The target is a toxin-antitoxin system toxin subunit from Leifsonia sp. C5G2.

Target sequence: MITAVPVDLEAIARACEAYGVERLRIFGSVLGDDFDRATSDVDFLVDFLPGRGALFHDYFELKQELERIVGRGVDLVDAGAVRNPYFARSAFGSAEDVYAA

Starting minibinder sequence: RKKKILEEAVKNPEDIDEFEERLKEFIKESIDDDDEEEKEYFESQVSFLINIFKKDLKELKKMAKEKKEKIILFESGNGTFYLDENGILVLEIR

Folding the sequences together gives this model.
């Protein structure tokens, strides 16, 4: 996986374990050529373990920890909440795994 | 708890940007100030979903009209974001 900014996979794994993550993917400009190091956020897709994530607290804490890990703003999308297969393919088709439980 | 609904007939992608601002204001009004984590969650999801919806606007509206059913784009907690049978984009917060 090639990304526009360093991504510490070991730190990500620790955060995902702490906040009940089943799968975390990275997507968007950080994988491509149009990432702006001055302004761009890093985009993540999260699938929480069953019984987690619905509390919003795990979402909030994970987002903050990911921001600390990558050193910039993060957009964190709850992949488990997206309900349309066409929309999901359009949104997530190029996403790459960075953690799986 | 009372259901709150914001809806918009979106004709063009540029109309979606104005709707995004209204969606963020609606979230802040609809979710109690004590629920800041919930507000941030929905604001982030809606912002992302609007950007994807702009890319797929015509196809999604076509699908909704052809199937004569709403298309749920996003659903979590007390919030649902969907496109109704008439091509109207809707955010409900319960």
């Amino acid at each position: 996986m090639i990304t526009a900014v360093p991504v510490d996979l070991e730190a990500i794994a620790r955060a995902c374990e702490a906040y009940g993550v089943e799968r975390l993917r990275i997507f968007g400009s950080v994988l491509g050529d149009d990432f702006d190091r001055a302004t761009s956020d890093v985009d993540f897709l999260v699938d929480f373990l069953p019984g987690r994530g619905a509390l919003f607290h795990d979402y909030f804490e994970l987002k903050q920890e990911l921001e600390r890990i990558v050193g910039r703003g993060v957009d964190l999308v709850d992949a488990g909440a997206v309900r349309n297969p066409y929309f999901a393919r359009s949104a997530f088709g190029s996403a790459e795994d960075v953690y799986a439980a | 708890r009372k259901k709150k609904i914001l809806e918009e007939a979106v004709k063009n992608p540029e109309d979606i940007d104005e709707f995004e601002e209204r969606l963020k204001e609606f979230i802040k009004e609809s979710i109690d100030d004590d629920d800041e984590e919930e507000k941030e969650y929905f604001e982030s999801q809606v912002s992302f979903l609007i950007n994807i919806f702009k890319k797929d606007l015509k196809e999604l509206k076509k699908m909704a009209k052809e199937k004569k059913e709403k298309i749920i784009l996003f659903e979590s907690g007390n919030g649902t974001f969907y496109l109704d049978e008439n091509g109207i984009l809707v955010l409900e917060i319960r």

All structures and effects on binding described here are computed estimates that have not been tested by experiment.

## Candidate 1: Q45N/F48I

With Q45N/F48I, predicted affinity is much higher than for the starting design. Both positions lie in the binder's second helix. The shorter Asn45 keeps a hydrogen bond to the backbone of target Asp78, gives up those to Tyr59 and the Leu76 backbone, and rests against Tyr59 instead. Ile48 contacts target Asp75, Leu76 and Val77, whereas Phe48 reached Phe27, Val77 and Phe92.

Binder Tyr41, Ser44 and Ile52 gain contacts with target Leu55, Tyr59 and Phe27, respectively, suggesting that the smaller side chains let the helix sit more snugly. Both substitutions are carried forward in the running best.

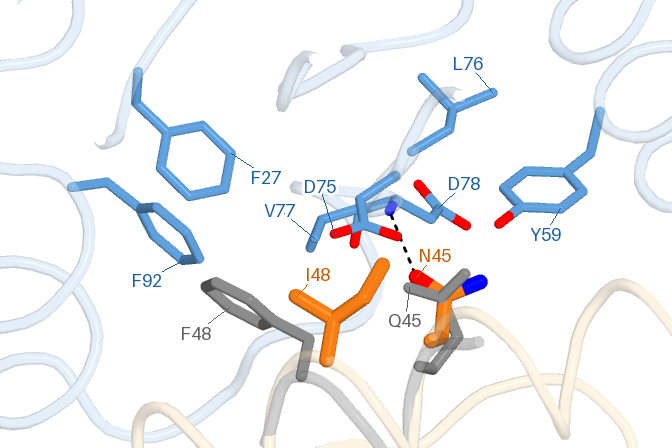
Q45N/F48I, with old side chains in gray, new ones in orange, and target residues including Tyr59, Val77 and Asp78 in blue. Here and below, any dashes link polar atoms that lie close in one sampled model; the text follows the consensus of the predictions, so the two can differ.

## Candidate 2: Y41F/F53Y/I72L

Y41F/F53Y/I72L ranks far worse than the running best. Lacking a hydroxyl, binder Phe41 cannot hydrogen bond to target Asp78, and it also loses Leu55. Binder Tyr53 only grazes target Phe87, and Leu72, in the binder's second strand, loses a backbone hydrogen bond with target Asn84. Either missing bond could contribute.

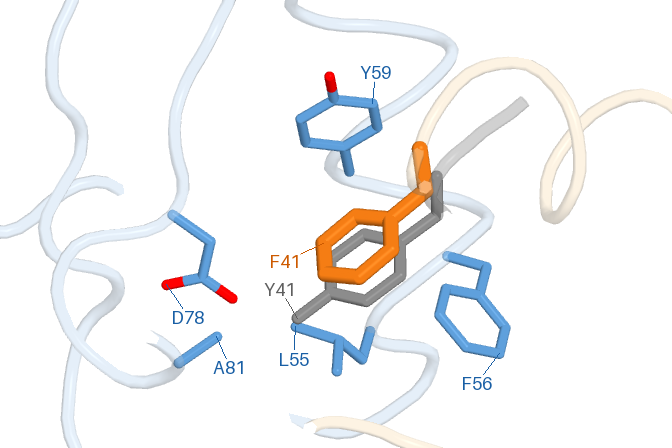
Y41F beside target Leu55, Phe56, Tyr59 and Asp78.

## Candidate 3: E37W/I52Y/E75Y

Predicted binding is much weaker with E37W/I52Y/E75Y, and no reliable bound arrangement emerges. In the running best, Glu37 hydrogen bonds to target His57, Glu75 forms a salt bridge with target Arg83, and Ile52 sits among target Phe27, Phe87, Ala91 and Phe92. The new aromatic rings remove both carboxylates and may overfill that hydrophobic pocket.

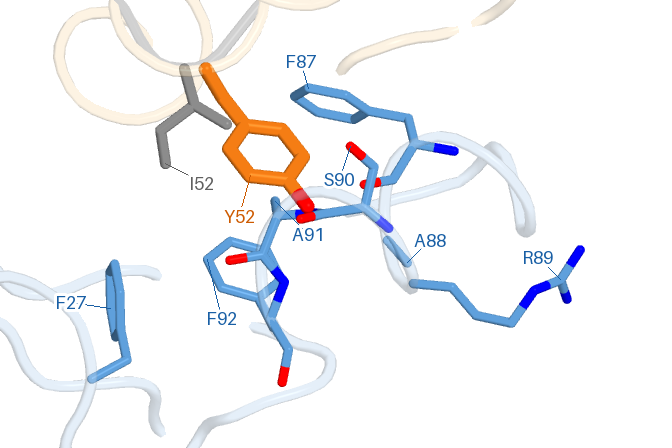
I52Y overlaid on the earlier design's pose, near target Phe27, Phe87, Ala91 and Phe92.

## Candidate 4: E37L/N45Q/L49H

The E37L/N45Q/L49H candidate is far inferior by the score. Gln45 recovers its original hydrogen bonds, but Leu37 cannot make one to target His57. His49 keeps target Phe87 and loses Val82, while binder Phe53 and Leu73 lose contact with Phe87. A polar imidazole may be a poor fit for this nonpolar patch.

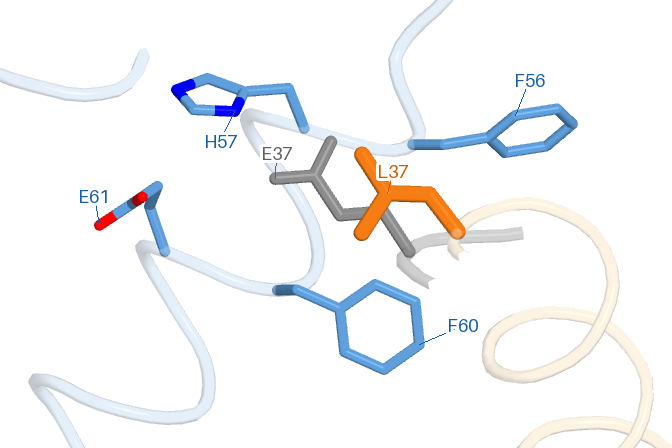
E37L with target Phe56, His57, Phe60 and Glu61.

## Candidate 5: I52L/D56R/I71M

I52L/D56R/I71M leaves predicted affinity essentially unchanged. Binder Leu52 occupies the same pocket as isoleucine, and Met71 still touches target Asn84. Arg56 retains hydrogen bonding to target Ser90 while trading Tyr86 for Ala91. Although binder Phe53 loses target Phe87, the largely conserved contacts fit a neutral result. These substitutions are not kept.

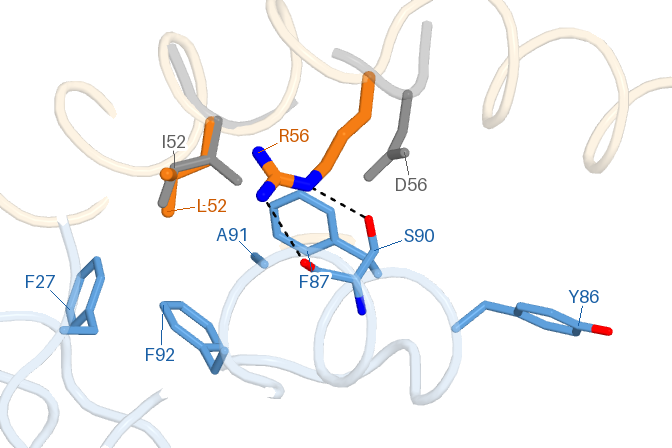
I52L/D56R among target Phe27, Tyr86, Phe87, Ser90, Ala91 and Phe92.

## Candidate 6: S44L/N45D/E59D

S44L/N45D/E59D is expected to be a much weaker binder, and its position on the target is uncertain. Binder Ser44 and Asn45 previously lay against target Tyr59, and binder Glu59 against target Tyr86. Asp45 replaces an amide donor with a negative charge near target Asp78, a plausible penalty, though the bulk of Leu44 may also matter.

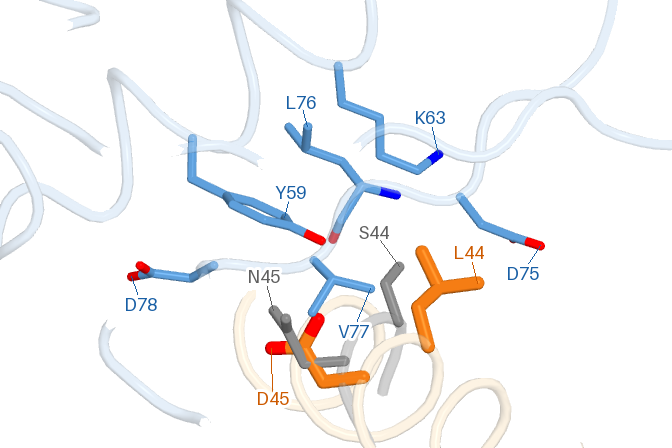
S44L/N45D near target Tyr59, Lys63, Asp75 and Asp78.

## Candidate 7: Y41L/S44V

Predicted affinity is far lower for Y41L/S44V, which yields no dependable complex. Binder Tyr41 normally spans target Leu55, Phe56 and Tyr59 and hydrogen bonds to Asp78. Leucine offers neither its ring nor its hydroxyl, and the branched Val44 may fit less easily than serine against target Tyr59.

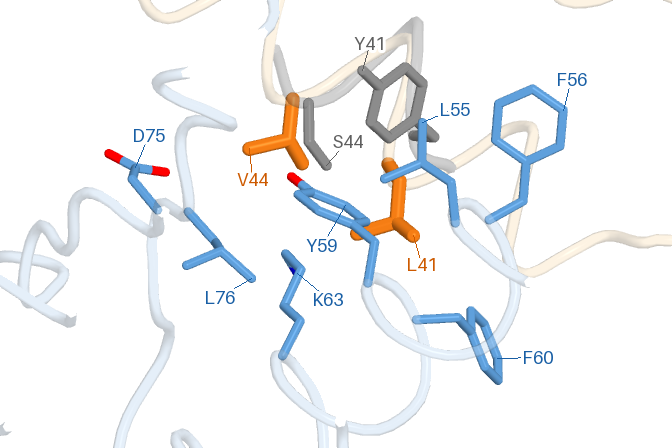
Y41L/S44V superimposed on the earlier design's pose, with target Leu55, Phe56, Tyr59 and Lys63.

## Candidate 8: Y41A/N45S

With Y41A/N45S, the design ranks much worse. It cannot be placed with confidence, so only the old contacts offer a clue. Both replaced side chains hydrogen bond to target Asp78 and touch Tyr59, and shortening them together probably leaves this part of the interface underfilled.

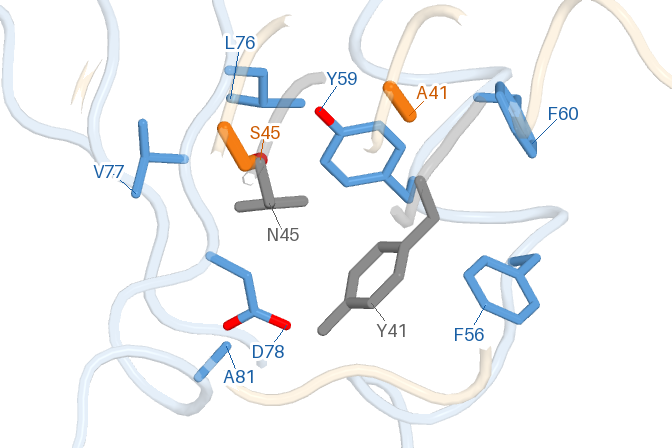
Y41A/N45S facing target Phe56, Tyr59 and Asp78.

## Candidate 9: Y41I/D56I/E75W

Y41I/D56I/E75W gives far weaker predicted binding and no well-defined binding mode. The original side chains each make a polar contact: Tyr41 with target Asp78, Asp56 with target Ser90, and Glu75 with target Arg83. The more hydrophobic replacements are unlikely to reproduce these interactions.

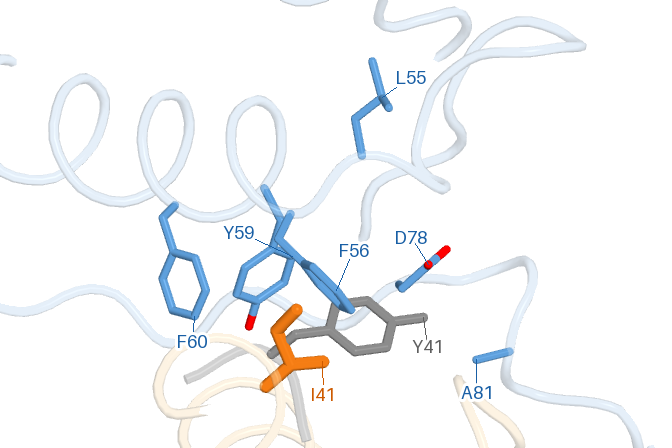
Y41I alongside target Leu55, Phe56, Tyr59 and Asp78.

## Candidate 10: E38F/I52F/E75L

By the score, E38F/I52F/E75L is greatly inferior to the running best. Its new contacts cannot be read reliably. Binder Glu38 had rested on target Phe56, and Leu75 cannot preserve the salt bridge to target Arg83. As in candidate 3, a ring at binder position 52 may be too large for the target's phenylalanine-lined pocket, but both candidates also lose Glu75.

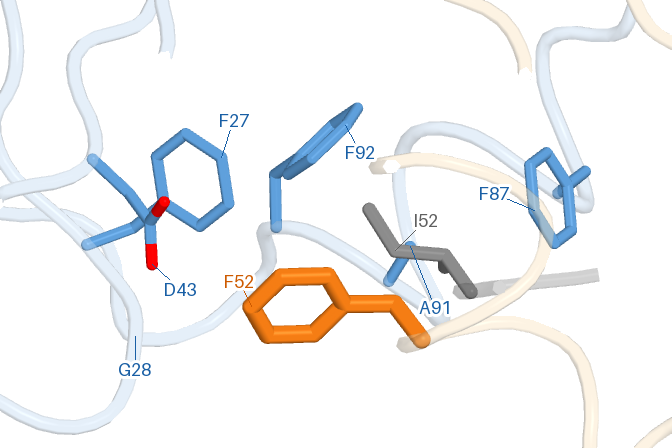
I52F with target Phe27, Phe87, Ala91 and Phe92.

## Candidate 11: L73Y/F74L

For L73Y/F74L, predicted affinity is much lower. On the binder strand, Tyr73 keeps its backbone pairing with target Arg83 and its contact with Phe87, and adds Asn84. Leu74 still meets target Ala81. These local contacts do not explain the drop. Binder Asn45, Leu49 and Ile52 lose target Tyr59, Val82 and Phe27, respectively, so the strand may be disturbing how the helix sits.

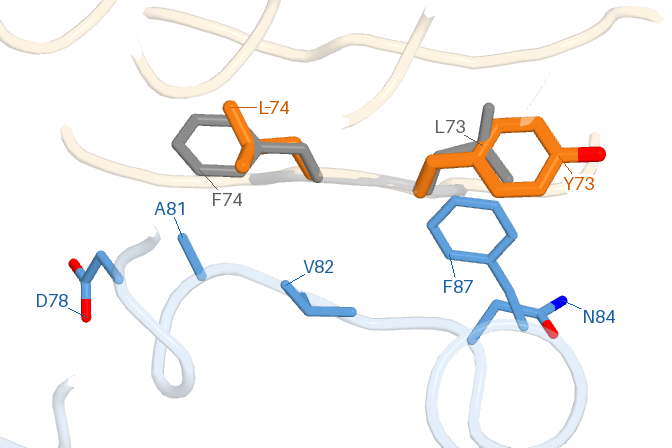
L73Y/F74L next to target Ala81, Val82, Asn84 and Phe87.

## Candidate 12: S44M/L73P/E75R

S44M/L73P/E75R ranks far worse. Proline has no amide hydrogen, and binder position 73 loses its backbone hydrogen bond with target Arg83. Arg75 puts a positive charge beside that same arginine in place of a salt bridge. Met44 leaves target Tyr59 for Phe60 and Lys63, the binder moves on the target, and its Glu37 separates from target His57.

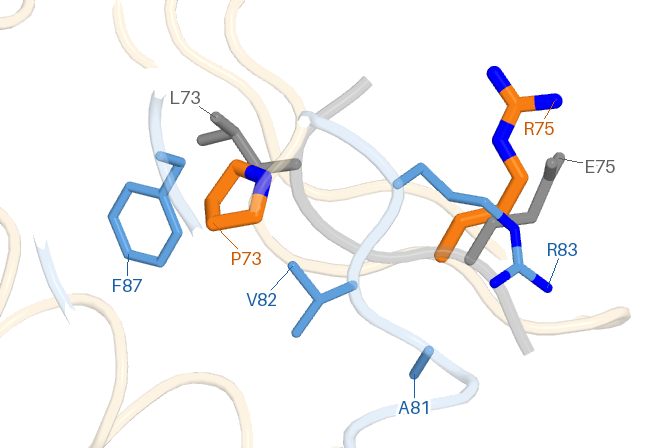
L73P/E75R with target Ala81, Val82, Arg83 and Phe87.

## Candidate 13: E37D/E38R/E75L

The E37D/E38R/E75L design is expected to be a far weaker binder. The shorter Asp37 reaches only target Phe60, losing Phe56 and the His57 hydrogen bond, and Arg38 finds no lasting partner. Leu75 keeps backbone pairing with target Ala81 but forfeits the Arg83 salt bridge. Binder Tyr41, Phe42 and Ser44 also shed contacts, which a new one between binder Asn78 and target Phe56 apparently does not offset.

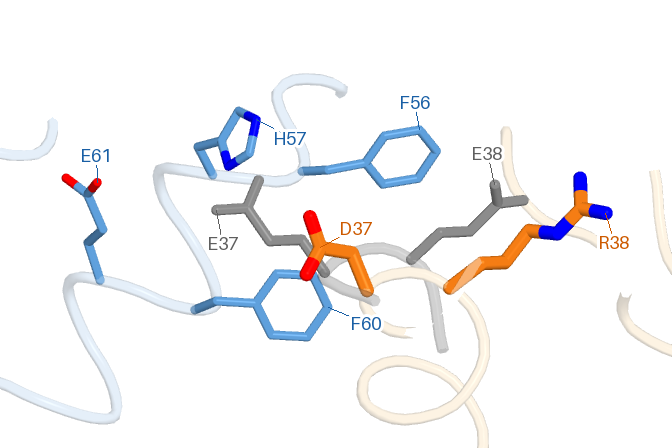
E37D/E38R beside target Phe56, His57, Phe60 and Glu61.

## Candidate 14: S44Y/I52L

S44Y/I52L makes predicted binding much weaker. Leu52 retains the pocket contacts, whereas Tyr44 touches target Lys63 instead of Tyr59. Binder Glu37, Tyr41 and Ile48 lose target Phe56, Leu55 and Leu76, respectively. Since I52L is tolerated in candidate 5, the bulky Tyr44 is the likelier cause, although it is not tested alone.

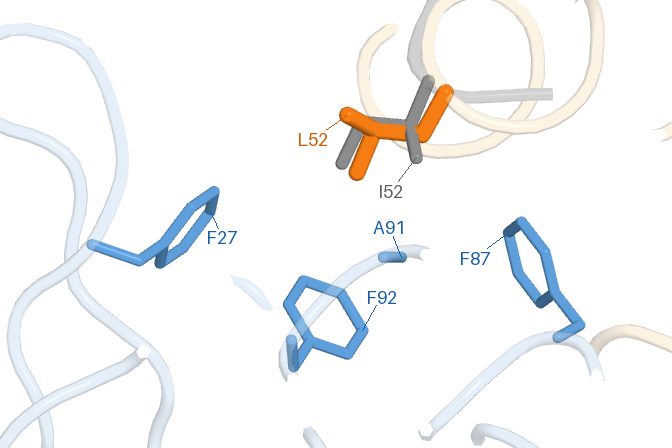
I52L amid target Phe27, Phe87, Ala91 and Phe92.

## Candidate 15: E37L/E38K

E37L/E38K is far inferior by the score. Leu37 removes a negative charge near target Glu61, but also loses the His57 hydrogen bond and the Phe56 contact. Lys38 still lies against target Phe56. Binder Ser44 gains a hydrogen bond to target Tyr59, while binder Tyr41, Phe42 and Leu49 lose hydrophobic contacts. Any relief of repulsion seems outweighed by these losses.

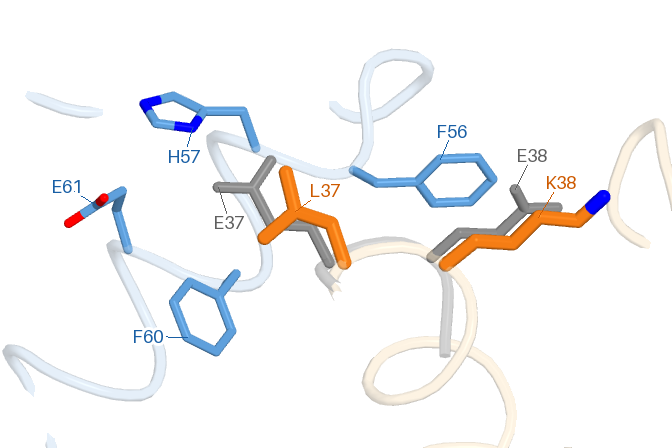
E37L/E38K near target Phe56, His57, Phe60 and Glu61.

## Candidate 16: L49Y/E59K

With L49Y/E59K, predicted affinity is far lower. Tyr49 keeps target Phe87 but exchanges Val82 for Val77. Binder Lys59 leaves target Tyr86 and only brushes Ser90. Farther along the helix, Glu37 loses target Phe56 and Phe60, and Glu40 loses its salt bridge to target Lys63. The larger ring at position 49 may be displacing the helix.

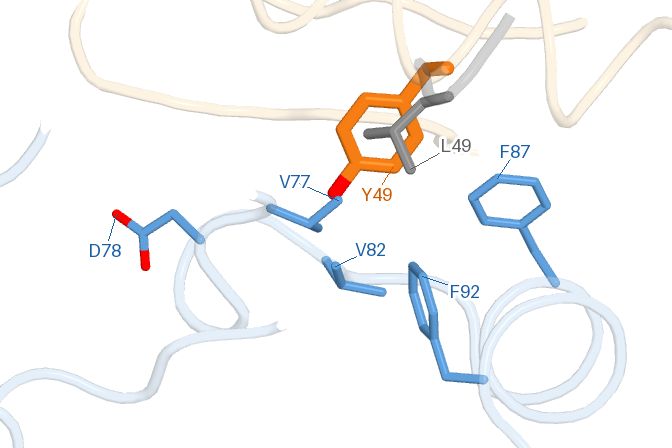
L49Y among target Val77, Val82, Phe87 and Phe92.

## Candidate 17: Y41T/F74V

Y41T/F74V ranks much worse, with no trustworthy model of the complex. Small, branched side chains replace two binder rings, one facing target Phe56 and Tyr59 and the other covering target Ala81. Threonine has a hydroxyl but is probably too short to reach target Asp78 as tyrosine does.

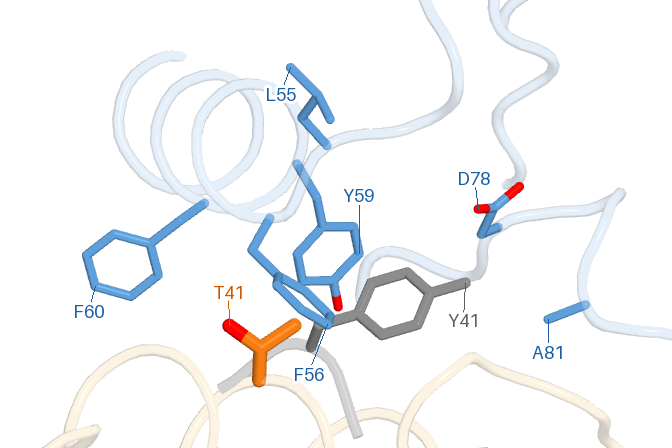
Y41T with target Leu55, Phe56, Tyr59 and Asp78.

## Candidate 18: Y41A/L73M

Predicted binding for Y41A/L73M is far weaker, and the bound geometry is unresolved. Met73 could in principle preserve the backbone pairing with target Arg83 and the nonpolar contact with Phe87. Losing the ring and hydroxyl of binder Tyr41 is the more plausible cause, consistent with the other replacements there.

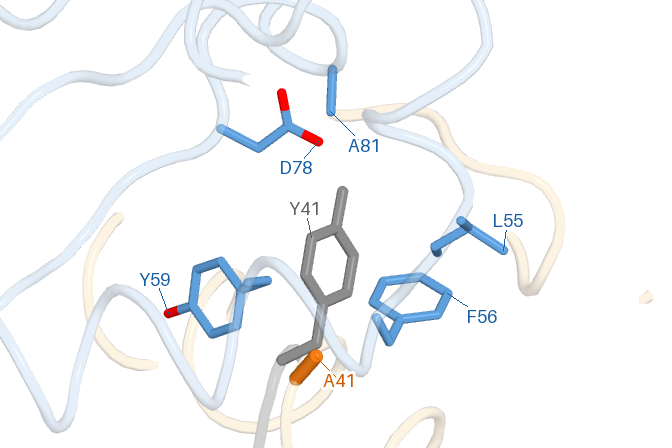
Y41A opposite target Leu55, Phe56, Tyr59 and Asp78.

## Candidate 19: L60Y/I71L/L73F

L60Y/I71L/L73F is expected to be a stronger binder than the running best. In the binder helix, Tyr60 contacts target Phe87, where Leu60 met Tyr86. On the strand, Phe73 keeps the backbone bond to target Arg83 and the Phe87 contact, while Leu71 only skims target Asn84.

Binder Leu49 and Ile52 lose target Val82 and Phe27, respectively, and Asp56 loses its hydrogen bond to target Ser90. Aromatic packing around target Phe87 may more than compensate, although no single substitution can be credited. All three are kept.

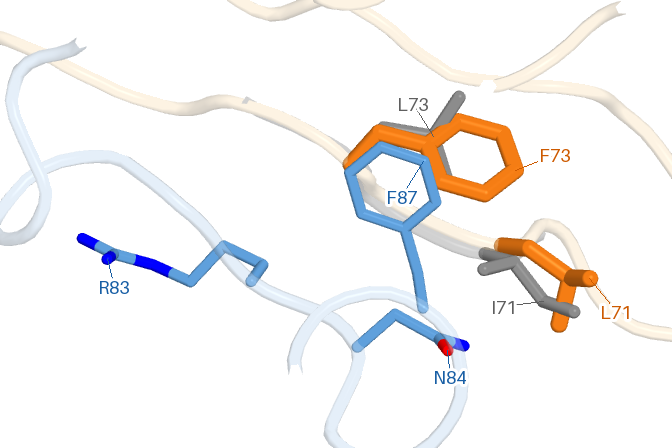
I71L/L73F beside target Arg83, Asn84 and Phe87.

## Design and interface preferences

The best design overall is candidate 19, which carries Q45N/F48I/L60Y/I71L/L73F and ranks far better than the starting design, with a confidently predicted interface.

Final sequence: RKKKILEEAVKNPEDIDEFEERLKEFIKESIDDDDEEEKEYFESNVSILINIFKKDLKEYKKMAKEKKEKLIFFESGNGTFYLDENGILVLEIR

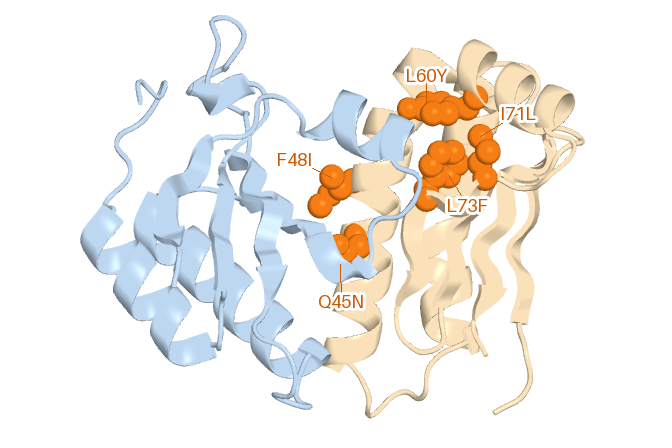
The whole complex, with the target in pale blue, the binder in pale orange and side chains that differ from the start as orange spheres.

The predictions favor a binder that lays a helix across the target's aromatic surface and pairs a strand with its Ala81 to Asn84 segment. Because substitutions are always combined, the preferences at individual positions are inferences.

On the helix, they favor Tyr41, whose ring meets target Leu55, Phe56 and Tyr59 and whose hydroxyl reaches Asp78. Every candidate replacing it ranks far worse. Nearby, the compact set of Ser44, Asn45 and Ile48 suits target Tyr59 and the Asp75 to Asp78 strand. Aliphatic side chains, leucine at 49 and isoleucine or leucine at 52, suit the patch around target Phe87, which also accommodates the rings of binder Tyr60 and Phe73. Binder glutamates at 37, 40 and 75 provide polar partners for target His57, Lys63 and Arg83, respectively.

The predictions argue against larger residues at binder position 44, a negative charge at 45, rings at 49 or 52, proline in the pairing strand at 73, and the loss of Glu37, Tyr41 or Glu75.